A binder for this site must settle on a surface that is strongly basic yet partly greasy. The target is a DNA-binding transcriptional regulator of the ArsR family from Nonomuraea, and such proteins typically grip DNA through a winged-helix fold. Arginines crowd the site, a lone acid sits among them, and a hydrophobic patch lies to one side. A binder therefore has to pair charge with charge while burying enough nonpolar surface to hold on. The structures and outcomes here are all computed, not measured: the effect of each substitution is inferred from how a structure prediction model rates the interface.

Target sequence: MNTPANRPSTWTFLTHHARVLIAVARDPKARVRDLADRIGITQRGVQKILADLYQAGYLTPERVGRRNHYSLNLEGHFRYRTEAGLPVRLLIDIFVDRDTRSYRG

Starting design, a 73-residue minibinder: SEEAARRERQEMFKAVFNPDATKEDLERQLRRVKAAYRRAVAAEGPSGESKEIRFYRFLMDSAEELIRDLENQ

The two are predicted to dock like this:
Amino acid sequence: MNTPANRPSTWTFLTHHARVLIAVARDPKARVRDLADRIGITQRGVQKILADLYQAGYLTPERVGRRNHYSLNLEGHFRYRTEAGLPVRLLIDIFVDRDTRSYRG
Amino acid sequence: SEEAARRERQEMFKAVFNPDATKEDLERQLRRVKAAYRRAVAAEGPSGESKEIRFYRFLMDSAEELIRDLENQ
């Protein structure tokens, strides 16, 4: 009997695109290798996802000095019709922001 | 035009982050990005730190890292 403790079921709520976006929001300096290790997918998978996210306008890659960095466009909307009216900031706020919602006051 | 420049940057990013790229493909893309970087620096003068310059630096570093990763496979 051999199901690893952290193995997901046959489905999960998030796509790997969402996971990469969230991981970049948590660590804007993450490299391809870092993202692949954290999410548990191949580096080739991360490369494709980053290209997709960049081409869709969700991230802006920059190198300032000696550090690579992503800036996120959190005002970009979700892409599928059932949620397209909402900004992806809502997704990031759920997973990255522990106390930012209290700032609204 | 601004749209053509944006499309070119998107194509460059896609080419560097192409999961099927060979080492030779990446080396070619690295030369392409270096040339674009040099033009941008020449056009902006000393101390250029535009978003374009920062983007090209990001791509050059990424291509170099990906080339190293392929060499280690």

In the starting model, binder helix 1 lays F13 and F17 over the target's L50, A51, Y54 and V32. Helix 3 sets F55 and F58 around the target's P61, with acids D61, E65 and D69 facing its arginines R31, R33 and R63. Binder helix 2 stays clear of the target. This design is the first reference.

## V16P

Predicted affinity for the target after V16P is greatly reduced. V16 sits in helix 1 between F13 and F17, and in the reference only grazes the target's Q47. The variant yields no reliable pose, so its contacts cannot be compared. A likely reason is that proline fits poorly inside a helix, here the one that carries both phenylalanines. The reference stays as it was.

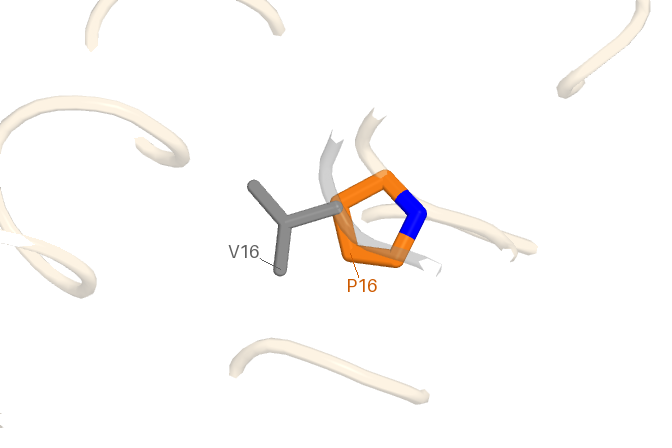
Close-up of V16P laid onto the earlier design's pose, with the old side chain in gray and the new one in orange; target residues would be blue, but none is close enough to be drawn. Only one of the repeated predictions is pictured each time, with dashes for its possible hydrogen bonds; the text goes by what most predictions agree on, which may be fewer bonds.

## K51A and E65L

Taken together, K51A and E65L are predicted to bind the target far less tightly than the reference. Both positions lie in helix 3. K51 has only marginal contact with the target's E62, whereas E65 lies against R31 and forms salt bridges with R31 and R33. The model finds no dependable pose for the variant. Leucine cannot pair with arginine, which may explain much of the loss, but the two substitutions are not separated. Neither is kept.

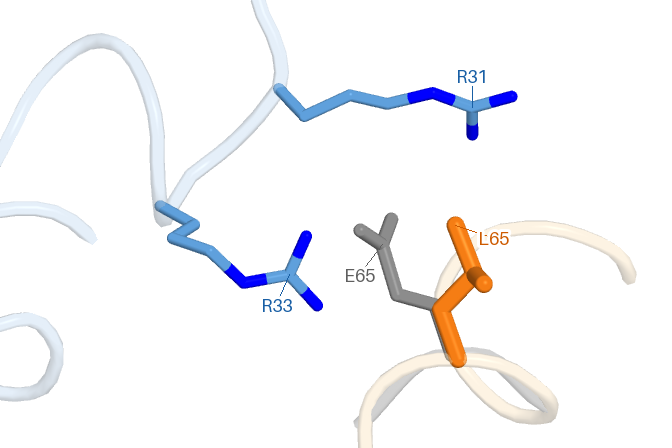
Close-up of E65L laid onto the earlier design's pose, with target residues R31 and R33.

## R54E

Relative to the reference, predicted binding deteriorates with R54E. In helix 3, R54 rests on the target's E62 and V64, forms a salt bridge with E62, and shares a backbone-to-backbone hydrogen bond with R63. E54 keeps only a slight contact with R63. Elsewhere, F13 loses L50 and F58 loses E62. The probable cause is charge: the substitution places an acid near the target's own acid, E62. The reference is retained.

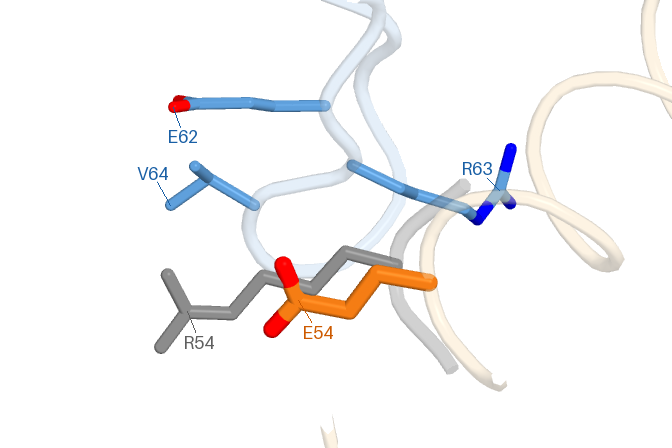
Close-up of R54E, with target residues E62, R63 and V64.

## D61G

Once D61G is adopted, the binder is predicted to bind the target more tightly. This is surprising, because in helix 3 D61 forms salt bridges with the target's R31 and R63 and a hydrogen bond with N68. G61 merely brushes R63 and N68, and E65 loses its salt bridge with R33. In return, the backbone of F58 and the residue S62 each gain a hydrogen bond to N68, and L66 reaches V32. Perhaps the smaller residue lets its neighbors sit better, though the contacts do not prove it. D61G is carried forward in the new reference.

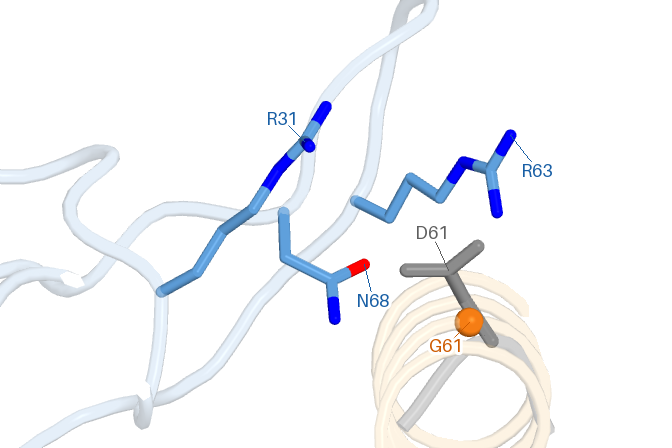
Close-up of D61G, with target residues R31, R63 and N68.

## E65F and D69H

Predicted affinity for the target after E65F and D69H is greatly reduced. Both replace helix 3 acids: E65 lies against the target's R31, and D69 forms a salt bridge with R33. No trustworthy pose emerges for the variant. Phenylalanine is uncharged and histidine is at best a weak partner for arginine, so lost charge pairing is a reasonable explanation. The pair does not show which substitution costs more. The reference is unchanged.

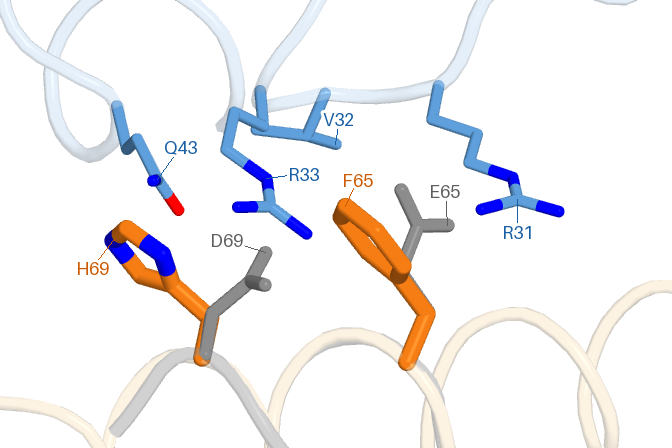
Close-up of E65F and D69H laid onto the earlier design's pose, with target residues R31, V32, R33 and Q43.

## F13N and R54S

The variant carrying both F13N and R54S is predicted to bind the target far less tightly than the reference. F13, in helix 1, covers the target's L50, A51, Y54 and P61; R54, in helix 3, holds E62 by a salt bridge. The variant gives no pose firm enough to compare. Asparagine is polar and smaller, a poor match for a greasy patch, and serine has no charge to offer E62. Either loss could contribute, and neither substitution is kept.

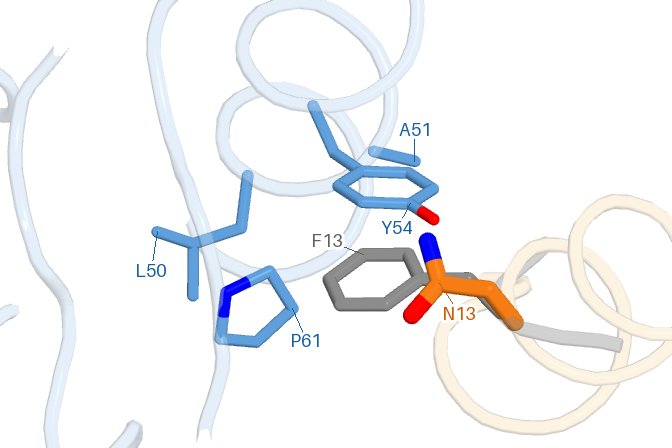
Close-up of F13N laid onto the earlier design's pose, with target residues L50, A51, Y54 and P61.

## E44D

Relative to the reference, predicted binding persists unchanged with E44D. Position 44 is in helix 2 and has no lasting contact with the target before or after. The substitution also keeps the negative charge and shortens the side chain only slightly, so little change is to be expected. The reference keeps E44.

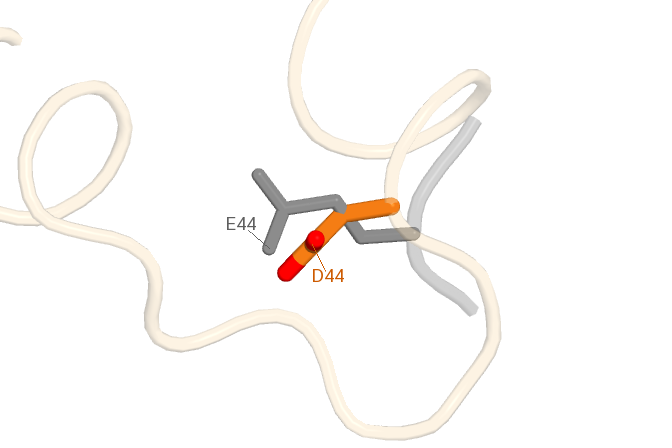
Close-up of E44D, with no target residue close enough to be drawn.

## V16Q and F58L

Once V16Q and F58L are adopted, the binder is predicted to bind the target much more loosely. V16 again only skims the target's Q47. F58, in helix 3, lies against P61, E62, N68 and Y70, and its backbone hydrogen-bonds to N68. No credible pose is returned. Glutamine brings polarity to position 16, and leucine lacks the flat aromatic ring of F58; the pair leaves their shares unresolved. Both substitutions are dropped.

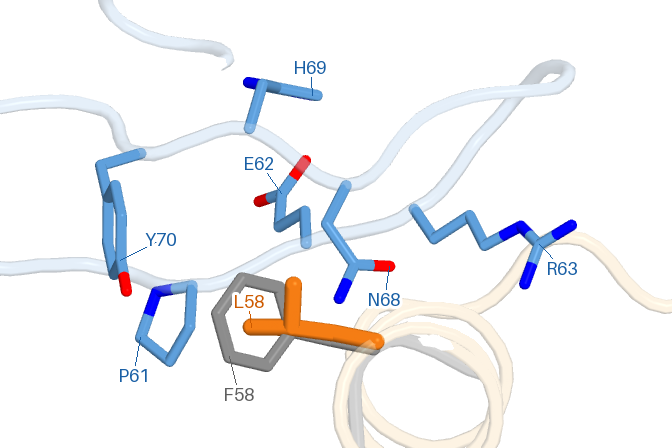
Close-up of F58L laid onto the earlier design's pose, with target residues P61, E62, R63, N68, H69 and Y70.

## P19E

Predicted affinity for the target after P19E is greatly reduced. P19 lies in the loop after helix 1, where it rests on the target's R44 and its backbone hydrogen-bonds to that residue. E19 still lies against R44, but the backbone bond is gone and the whole pose shifts. F17 loses L50, D20 loses its salt bridge with R44, and R54 loses V64. Proline's rigidity may help hold the loop in place, something an added acid does not replace. P19 remains in the reference.

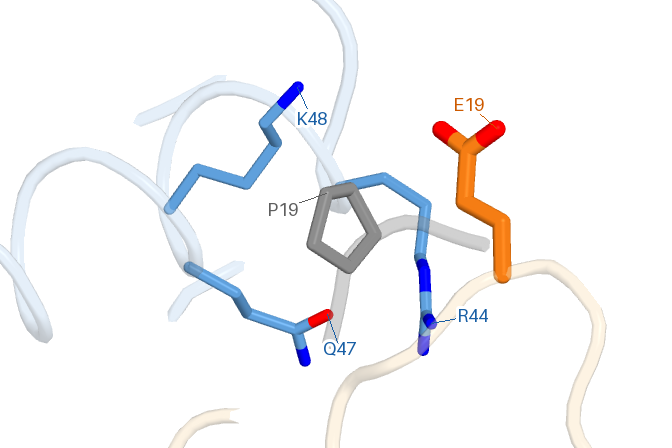
Close-up of P19E, with target residues R44, Q47 and K48.

## V16A

Taken alone, the V16A variant is predicted to bind the target far less tightly than the reference. A16 has no steady contact with the target, but V16 had little to lose. The larger changes are elsewhere: F17 leaves L50, and P19 and D20 both lose R44. New contacts from A21 and L66 to R44, and from S62 to Q47, do not compensate. Valine's bulk may matter more for how helix 1 sits than for touching the target. V16 is kept.

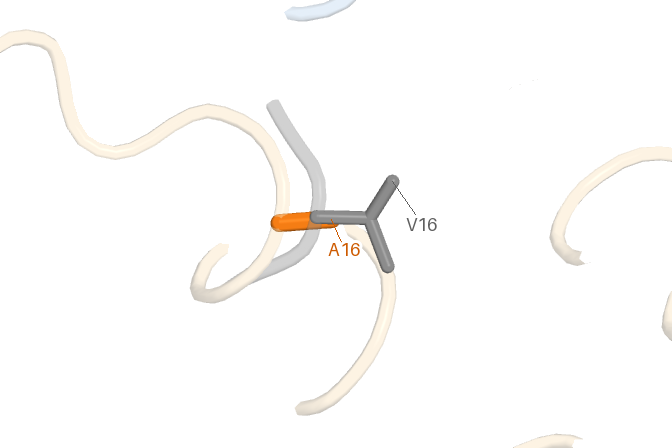
Close-up of V16A, with the old binder laid onto the new pose and no target residue close enough to be drawn.

## N18D

Relative to the reference, predicted binding improves with N18D. Position 18 is in the loop after helix 1, where N18 barely meets the target's Q47. With D18, the residue's backbone forms a hydrogen bond to Q47. That bond does not involve the new carboxylate, whose likely contribution is a negative charge facing a basic surface. N18D joins D61G in the new reference.

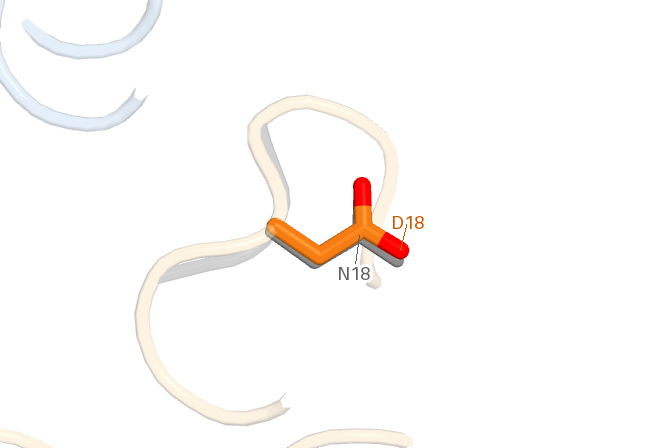
Close-up of N18D, with no target residue close enough to be drawn.

## R32E

Once R32E is adopted, the binder is predicted to bind the target as before. The binder's R32 is in helix 2, away from the interface, and neither it nor E32 makes a steady contact with the target. Even a full reversal of charge seems to matter little at this distance. The reference keeps R32.

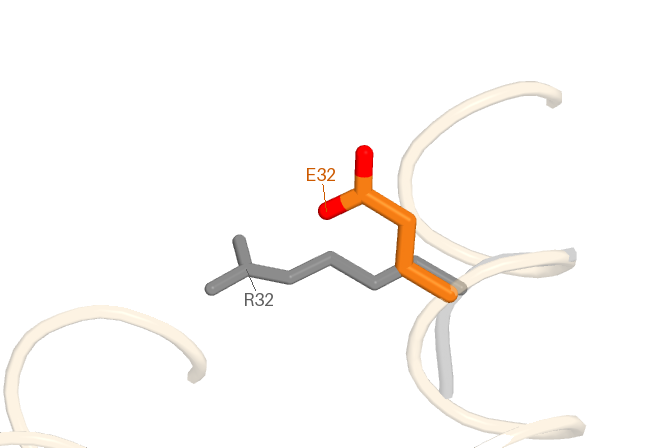
Close-up of R32E, with no target residue close enough to be drawn.

## L66F

Predicted affinity for the target after L66F is reduced. L66, in helix 3, lies against the target's V32 and Q47, and F66 touches the same two residues. What disappears is the backbone hydrogen bond from D18 to Q47. The bulkier ring may crowd this spot and disturb the nearby loop. L66 stays.

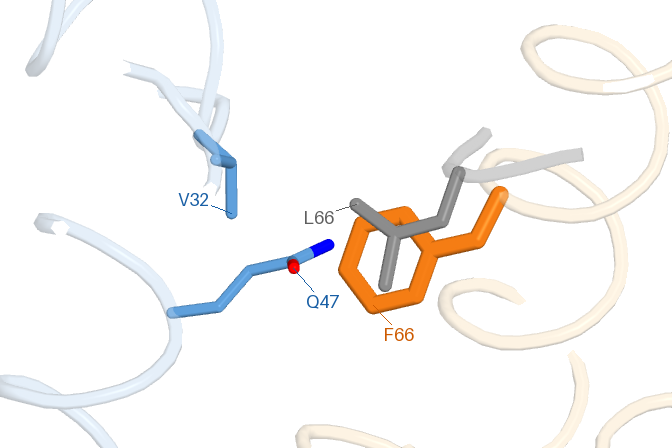
Close-up of L66F, with target residues V32 and Q47.

## R57A and E65D

The variant carrying both R57A and E65D is predicted to bind the target as tightly as the reference. In helix 3, R57 lies against the target's R63, and A57 still does. E65 forms a salt bridge with R31, while the shorter D65 only just reaches it. F17 gains V32 and R54 loses V64. Removing a positive charge near R63 might offset the weaker acid contact, but the pair cannot settle this. Neither substitution is carried forward.

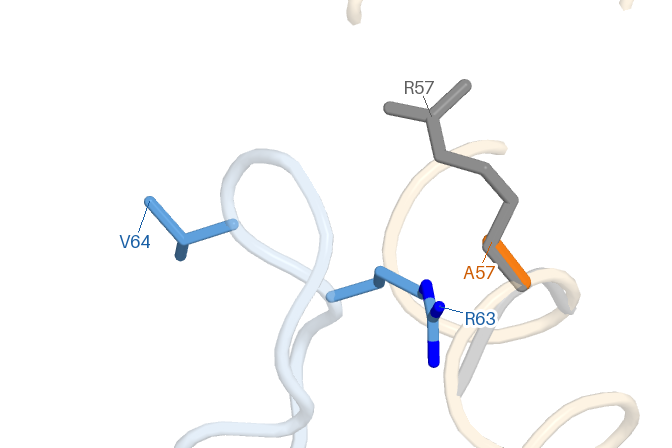
Close-up of R57A, with target residues R63 and V64.

## Y37R and R68E

Relative to the reference, predicted binding improves with Y37R and R68E together. Position 37 is in helix 2 and position 68 in helix 3; neither touches the target before or after. Elsewhere, F17 gains V32 and D69 settles against R33, while R57 comes close to the like-charged R63. These contacts do not clearly explain the gain. An extra acid at position 68 may suit a basic target, but credit cannot be divided. Both substitutions enter the new reference.

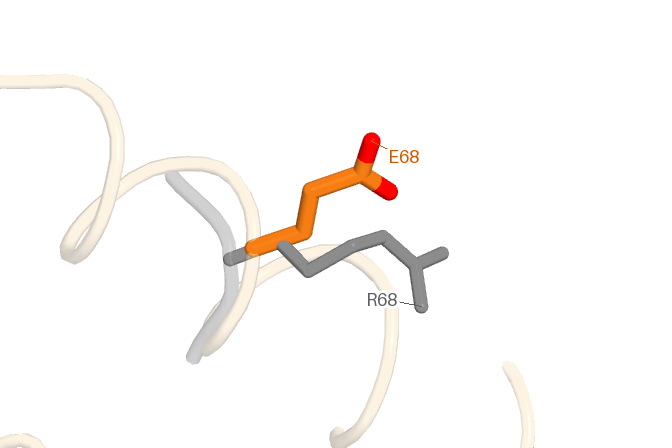
Close-up of R68E, with no target residue close enough to be drawn.

## R57I

Once R57I is adopted, the binder is predicted to bind the target much more loosely. In the current reference, the side chain of R57 hydrogen-bonds to the backbone of the target's R63, V64 and G65, despite the nearby charge of R63. I57 keeps only the contact with R63, and R54 loses V64. Isoleucine's side chain cannot hydrogen-bond, which probably accounts for much of the loss. When R57A left binding unchanged, alongside E65D, the reference of that time showed no such bonds. R57 stays.

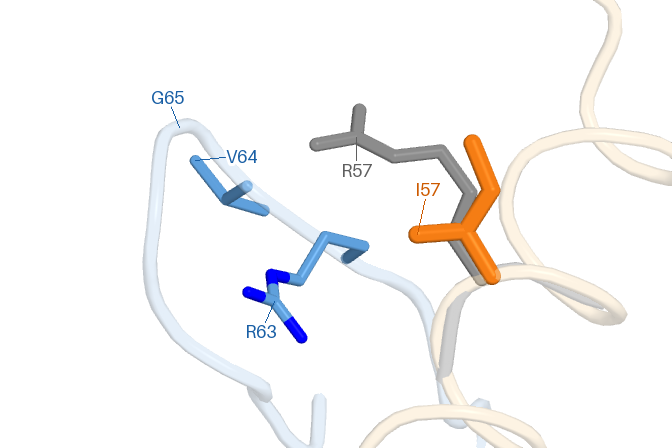
Close-up of R57I, with target residues R63, V64 and G65.

## What this target wants from a binder

The best design overall carries D61G, N18D, Y37R and R68E, and is predicted to bind far more tightly than the starting design.

Final design: SEEAARRERQEMFKAVFDPDATKEDLERQLRRVKAARRRAVAAEGPSGESKEIRFYRFLMGSAEELIEDLENQ

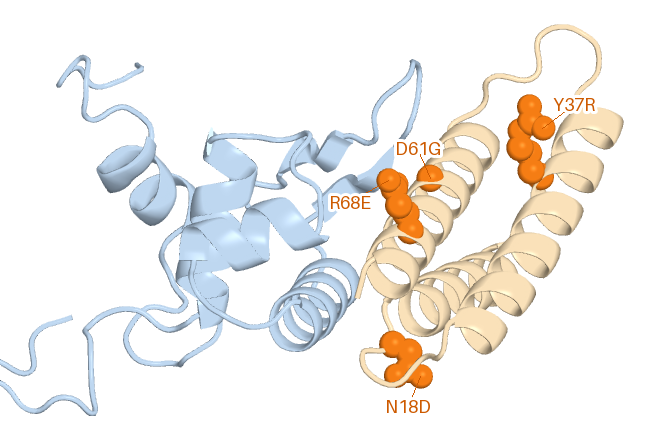
The whole final complex, with the target in pale blue, the binder in pale orange, and the side chains that differ from the start as orange spheres.

The predictions favor a nonpolar core flanked by well-placed charge. On helix 1, F13 and F17 cover the target's L50 and its neighbors; F13 was replaced only alongside R54, and F17 never. Valine is preferred at position 16, where proline and alanine each fail alone and glutamine fails in a pair. In the following loop, proline suits position 19 and aspartate position 18, while D20 pairs with R44 but is untested.

On helix 3, position 54 wants a positive charge for the target's E62, and an acid there is unfavorable. Position 57 favors arginine over isoleucine, though alanine was tolerated in a pair in an earlier reference. Leucine is better than phenylalanine at position 66, and glycine better than aspartate at 61, so not every acid facing an arginine helps. Acids at 65 and 69 look useful against R31 and R33, and an aromatic at 58 against P61 and Y70, but these rest on paired substitutions. Away from the interface, positions 32 and 44 tolerate the changes tried, yet the gain with Y37R and R68E warns that distance alone does not make a position irrelevant.